Scientist: The target is an Hsp20/alpha crystallin family protein from Bacillaceae: MMNDHNEHKKADMSEVEKWMEQFFLDPLTSYMDQLTFRIDLYETHTHIIVEALLPDVDPEDIDIVLEDYNMTIAAKKKNKESCSRKIELPFRVADKRVHAHFANGILEVWIDKYRSGNGKKRYIIISE

The starting minibinder is: SREEKERAARILTRFIRDLKAQVKEVLSMIADLEEEIEAGAENAEELKEEVEELKELLAELREYIAKGMKQLEKILAEVKAELAAEAQ

The two are predicted to dock like this:
Amino acid sequence: MMNDHNEHKKADMSEVEKWMEQFFLDPLTSYMDQLTFRIDLYETHTHIIVEALLPDVDPEDIDIVLEDYNMTIAAKKKNKESCSRKIELPFRVADKRVHAHFANGILEVWIDKYRSGNGKKRYIIISE
Amino acid sequence: SREEKERAARILTRFIRDLKAQVKEVLSMIADLEEEIEAGAENAEELKEEVEELKELLAELREYIAKGMKQLEKILAEVKAELAAEAQ
């Protein structure tokens, strides 16, 4: 029996531009930026880049979790409660190769559109 | 005046949009260069230097965006306060 996995892969990339537009038009995005931290999204030919503005945060206090369609970025500022953002992608992000870089208060999460990940829930290692 | 503030907000919104377009282009250039490095380009050290220069430009663009966003939020808050005061 064919299953949804193949259908997800083919359809998901064609809807990324529309998803990004709707993400920024959604009033909840502006509200969550103010409540937690700011997210920007960029697309290249090979990647989708999730940028999080995290001033005054150490990289060891940032967790990035991929599960199914969800990327969760959690951060703890010194002497403050943790905050988090859960971003639902239009494709299974767990199926993608992802790497992350943190410098100058900016977290970049690079999602490869075409290279595979292991499909399982995982934490992403952050480089400097 | 409020009209001047609204015009300034529109100009600043366009400026921020143009800066974000530049960020996208810089990120695309970095992605292309890093792909060449990963593929084993013979001039990899020169490409790594170009990537570092682009990362410096990226940091500068991000700083301008952050400053512009703070200014825009301030202008919009002032306009909102003026409208609220007029309604009593």

Every structure and effect on binding discussed here is computed, not measured. What does V23M do to the binder?

Colleague: It is predicted to be very damaging. V23, on helix 1, rests against the target's Y42, and with methionine the binder has no reliable placement. The longer side chain may not fit there.

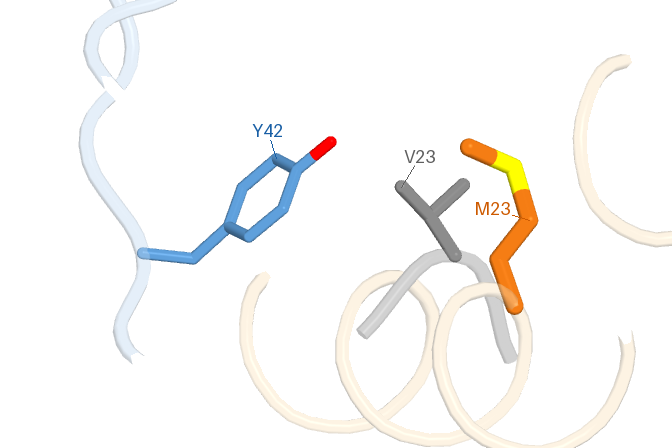
V23M beside target Y42, with the old side chain gray, the new one orange and target residues blue. Only one of the repeated predictions is pictured each time, with dashes for its possible hydrogen bonds; only those that persist from model to model count as bonds in the text.

Scientist: What about R62L, on helix 2?

Colleague: Predicted affinity falls sharply. R62 forms salt bridges with the target's E51 and E108 and lies against its I106. The mutant has no dependable pose, plausibly because leucine cannot pair with either acid.

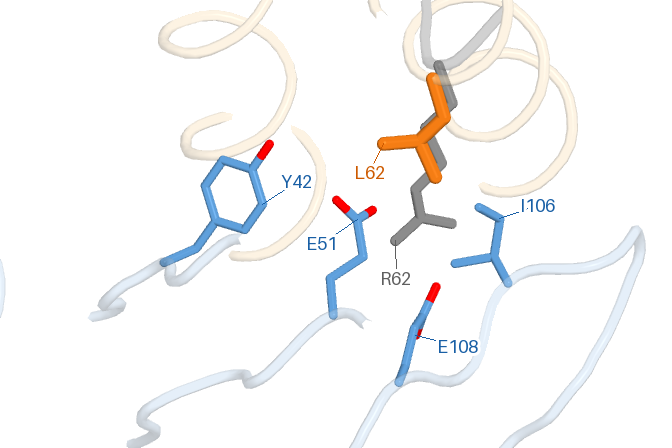
R62L laid onto the earlier design's pose, with target Y42, E51, I106 and E108.

Scientist: And R62Y?

Colleague: That is also a large predicted loss, with the binding mode left uncertain. Tyrosine can donate a hydrogen bond, but it lacks arginine's charge and flexibility.

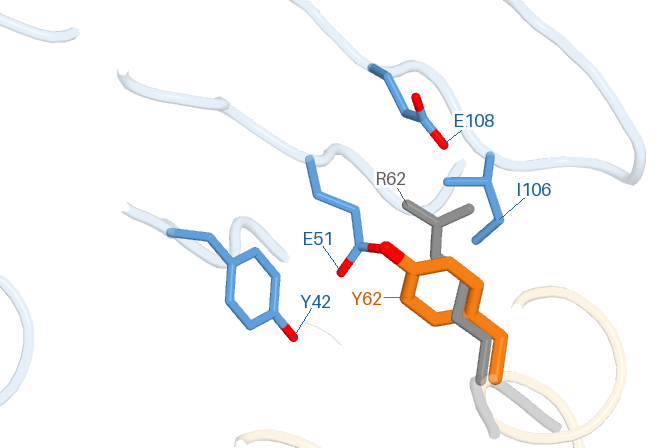
R62Y superimposed on the earlier pose, near target Y42, E51, I106 and E108.

Scientist: How does A31D fare?

Colleague: It is predicted to boost binding greatly. A31, on helix 1, touches only the target's W110. Aspartate keeps that contact, nestles against target T44, and hydrogen-bonds to T44, T46 and H47. Their hydroxyl and imidazole groups suit a carboxylate, which probably explains the gain, even though binder R62 loses some packing against target E51. This mutant replaces the starting design as the reference.

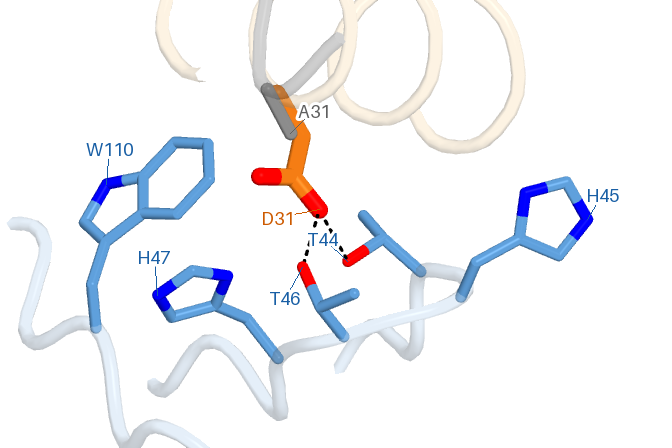
A31D among target T44, H45, T46, H47 and W110.

Scientist: What does R62W do on that background?

Colleague: It is predicted to be very harmful. In the reference, R62 still bridges the target's E51 and E108, whereas this mutant cannot be placed with confidence. A neutral ring presumably leaves both charges uncompensated.

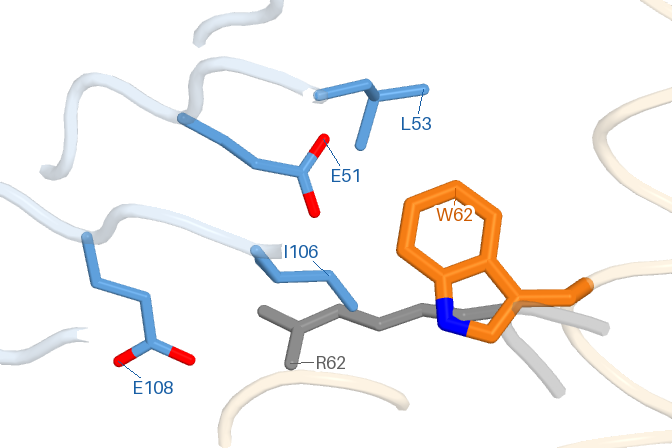
R62W with target E51, L53, I106 and E108.

Scientist: And I65E?

Colleague: Predicted affinity drops steeply, and no trustworthy pose emerges. I65, on helix 2, only grazes the target's R38, so its contacts don't explain this. Glutamate might disturb the binder's own hydrophobic packing.

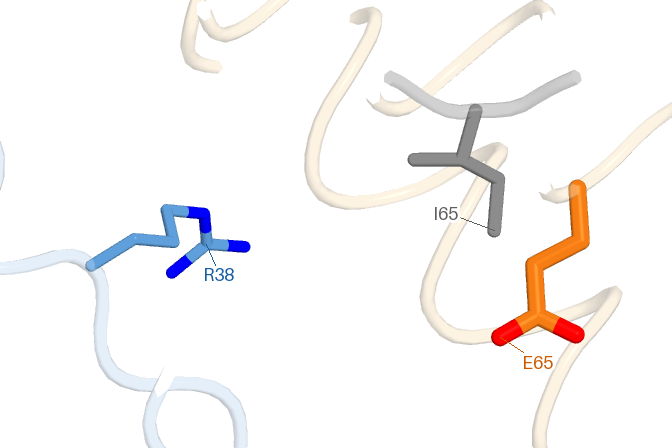
I65E beside target R38.

Scientist: What happens with M69R?

Colleague: It is predicted to be advantageous. M69, on helix 2, leans on the target's R38. Arginine preserves that contact and adds a salt bridge to target D40, which seems to outweigh having two positive charges close together. The reference becomes A31D+M69R.

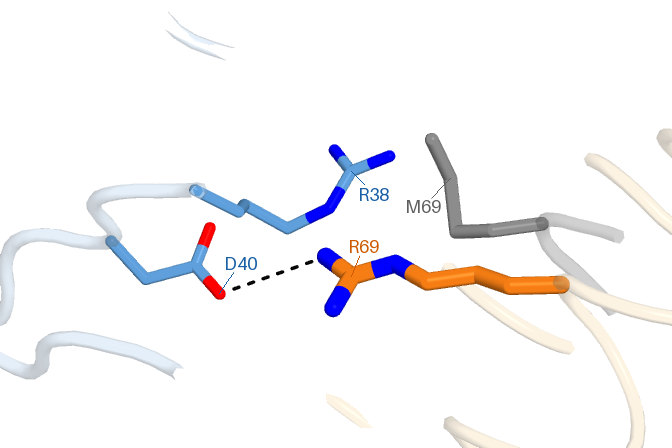
M69R with target R38 and D40.

Scientist: Suppose R62L is added to that pair.

Colleague: It is predicted to diminish binding severely. Leucine cannot reproduce the salt bridges to target E51 and E108, and the pose is again unresolved. The binder's new arginine at 69 apparently cannot make up for that.

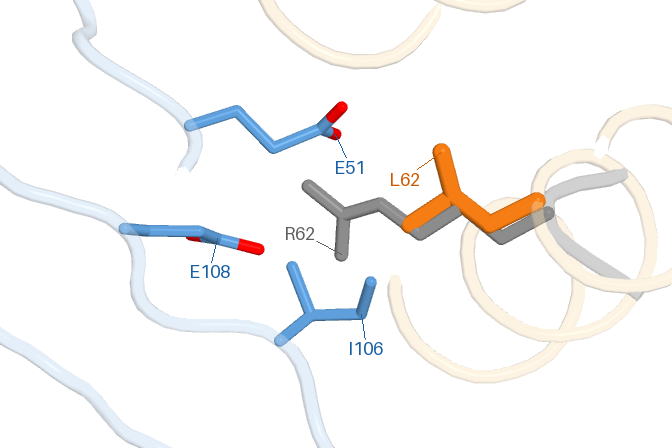
R62L overlaid on the earlier pose, with target E51, I106 and E108.

Scientist: What about D31E?

Colleague: The result is a large predicted loss. In this reference, D31 hydrogen-bonds to the target's T44, T46 and H47, including the backbone of T46. Glutamate has the same charge, yet gives no reliable complex. Its extra methylene probably pushes the carboxylate out of line with those partners.

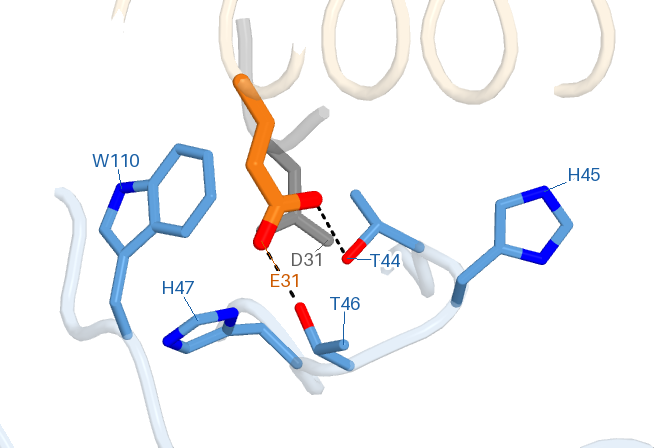
D31E among target T44, H45, T46, H47 and W110.

Scientist: And L27E?

Colleague: It is predicted to be highly damaging. L27, on helix 1, sits in a hydrophobic patch formed by the target's Y42, I49 and W110. The mutant finds no convincing position, likely because burying a charge there is costly.

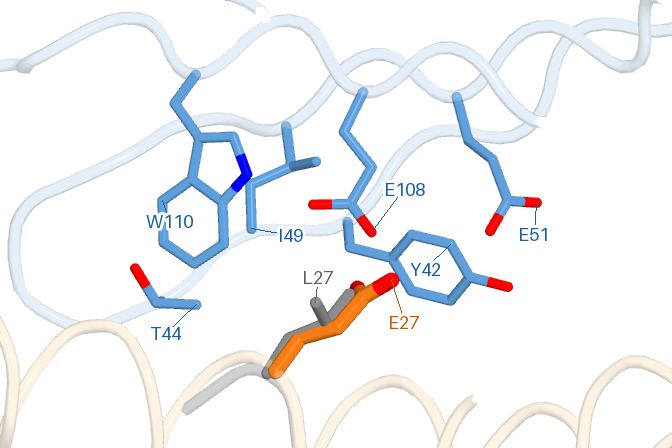
L27E laid onto the earlier pose, with target Y42, I49, W110 and their neighbors.

Scientist: How does L27F compare with the reference?

Colleague: It is predicted to be tolerated, with little change either way. Phenylalanine covers the same patch and also reaches target E108. Elsewhere, binder D31 loses its bond to the target's T46 backbone, while binder E35 is no longer close to the like-charged target D112. The patch seems to accept a larger hydrophobe without rewarding it, and the reference keeps leucine.

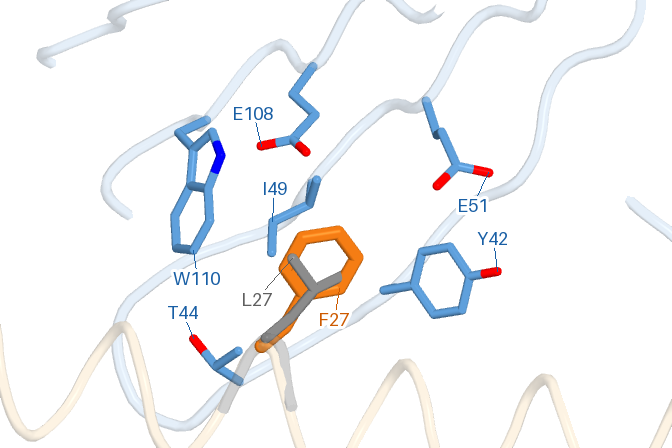
L27F with target Y42, T44, I49, E51, E108 and W110.

Scientist: What does K24R do?

Colleague: Predicted affinity falls a long way. K24, on helix 1, lies against the target's Y42, and arginine touches both Y42 and E43. The two changes at binder D31 and E35 seen with L27F recur, but E35 also loses its salt bridge to target R115. That may contribute, though the local contacts don't account for so large a drop.

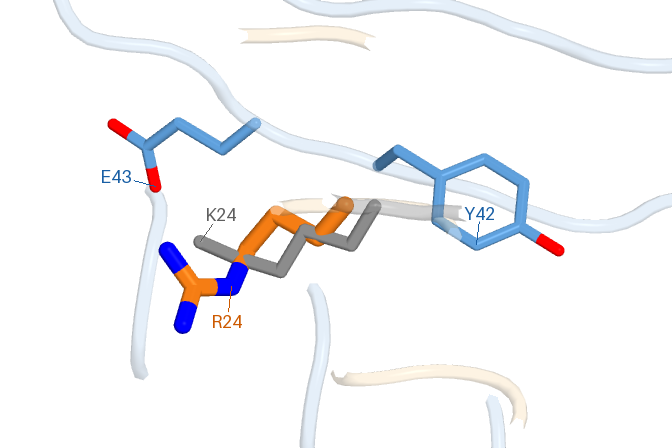
K24R beside target Y42 and E43.

Scientist: And D31Q?

Colleague: It is predicted to be very harmful, leaving no dependable pose. Glutamine is neutral and longer than the aspartate that bonds to target T44, T46 and H47. Taken with D31E, this suggests the site needs a short side chain.

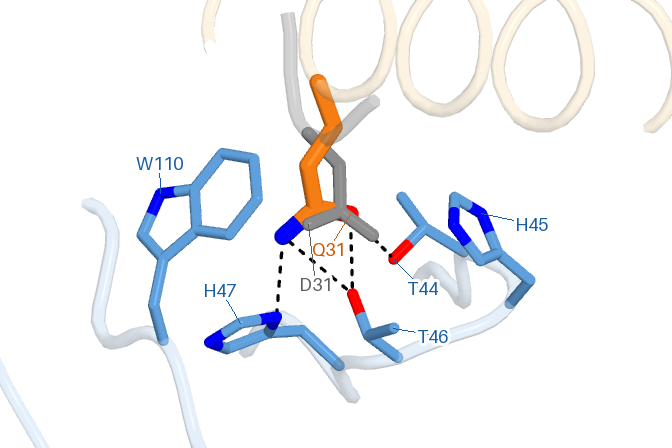
D31Q among target T44, H45, T46, H47 and W110.

Scientist: How about K55R?

Colleague: Predicted affinity rises. K55, on helix 2, has no consistent contact with the target, whereas arginine forms a salt bridge with its E108, already a partner of binder R62. The longer reach and broad guanidinium group probably make the pairing easier. The reference is now A31D+K55R+M69R.

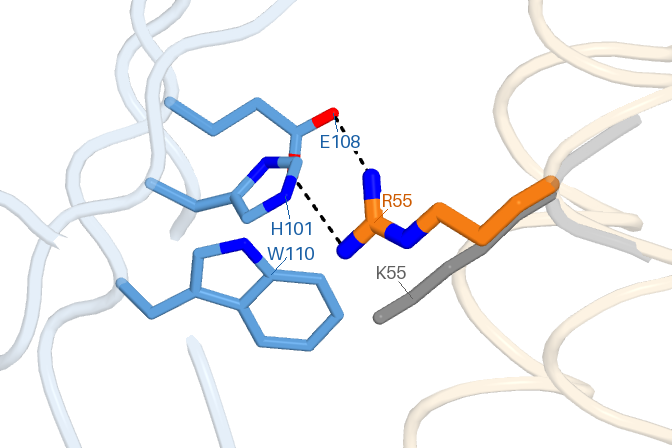
K55R with target H101, E108 and W110.

Scientist: What happens with A59P?

Colleague: It is predicted to be harmless, but no better. Alanine and proline alike just brush the target's N104, and the mutant adds contacts from binder E35 to target T46 and from binder R55 to target H101. Proline often strains a helix, yet no net cost shows at this point in helix 2. The reference retains alanine.

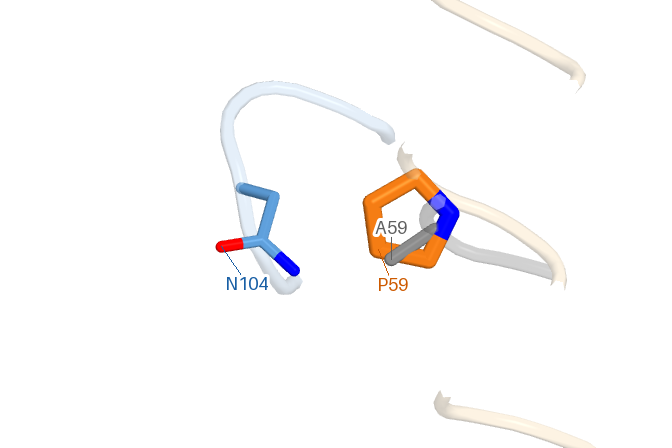
A59P beside target N104.

Scientist: And V23Y?

Colleague: It is predicted to diminish binding greatly. A bulky ring replaces the compact valine against target Y42, and the binder's placement becomes uncertain. As with methionine, lack of room is a likely cause.

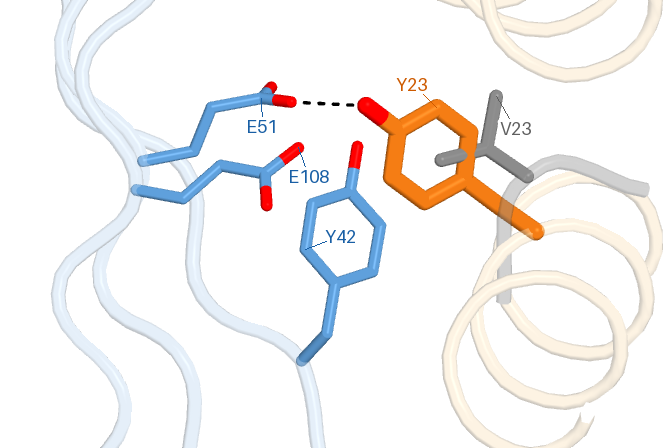
V23Y with target Y42, E51 and E108.

Scientist: What does R62W do with R55 present?

Colleague: It brings a heavy predicted loss, though this time there is a pose to inspect. Tryptophan lies against the target's Y42, E51 and I106 and hydrogen-bonds to E51, while binder R55 gains contact with target H101. Both of R62's salt bridges are gone, however, and the new contacts appear to be a poor substitute.

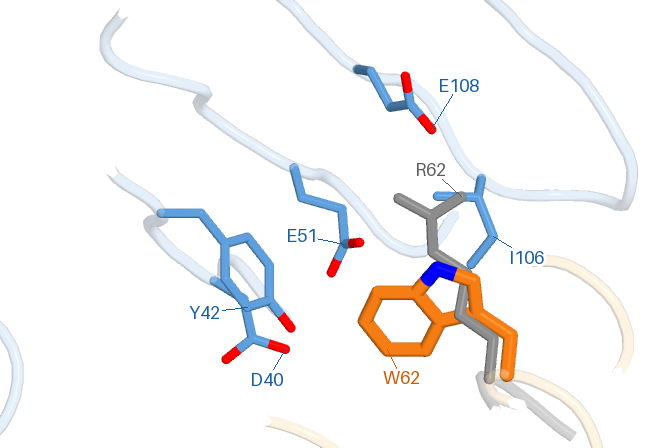
R62W with target D40, Y42, E51, I106 and E108.

Scientist: And R62M?

Colleague: That is predicted to be very damaging, with no clear binding mode. Methionine is flexible like arginine but cannot form salt bridges with target E51 and E108. Every replacement tried here is neutral, which points to the missing charge as the shared problem.

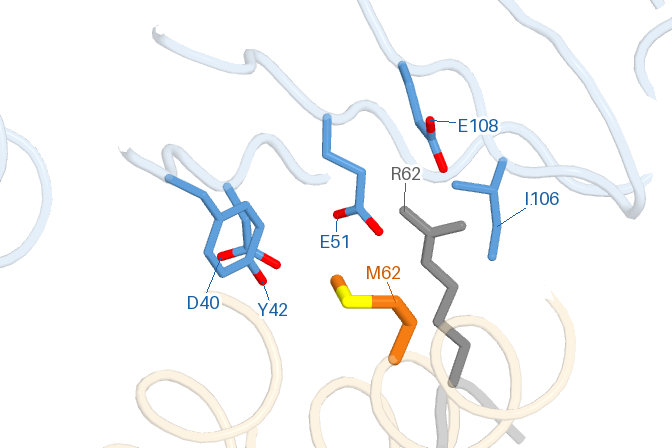
R62M with target D40, Y42, E51, I106 and E108.

Scientist: Which design comes out best overall?

Colleague: A31D+K55R+M69R, which has a confidently modelled interface and a large predicted gain over the start: SREEKERAARILTRFIRDLKAQVKEVLSMIDDLEEEIEAGAENAEELKEEVEELRELLAELREYIAKGRKQLEKILAEVKAELAAEAQ

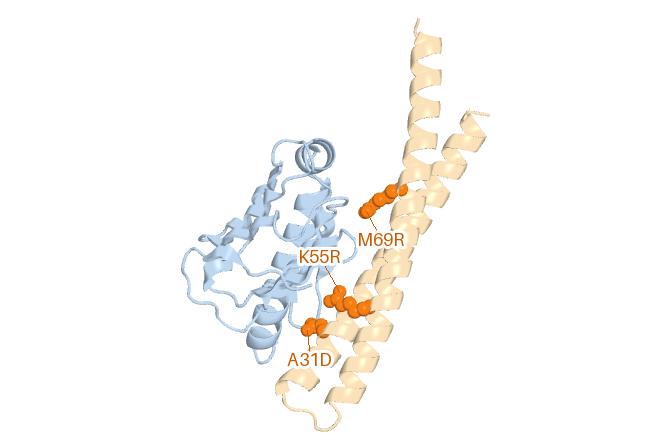
The whole final complex, with the target pale blue, the binder pale orange and the A31D, K55R and M69R side chains as orange spheres.

Scientist: So what does this target want from a binder?

Colleague: On helix 1, the predictions favor a compact valine at 23 against target Y42, and leucine or phenylalanine at 27 on the target's Y42, I49 and W110 patch. They strongly favor aspartate at 31 for hydrogen bonds to target T44, T46 and H47. On helix 2, they favor arginines facing the target's acids: 62 with E51 and E108, 55 with E108, and 69 with D40. Salt bridges from binder K20 to target D40, and from binder E38 to target R97 and R115, are also modelled, though no mutant tests them.

The predictions argue against larger residues at 23, longer ones at 31, glutamate at 27 or 65, and neutral replacements at 62. Even conservative swaps need judging by position, since lysine to arginine is predicted to be helpful at 55 and very harmful at 24.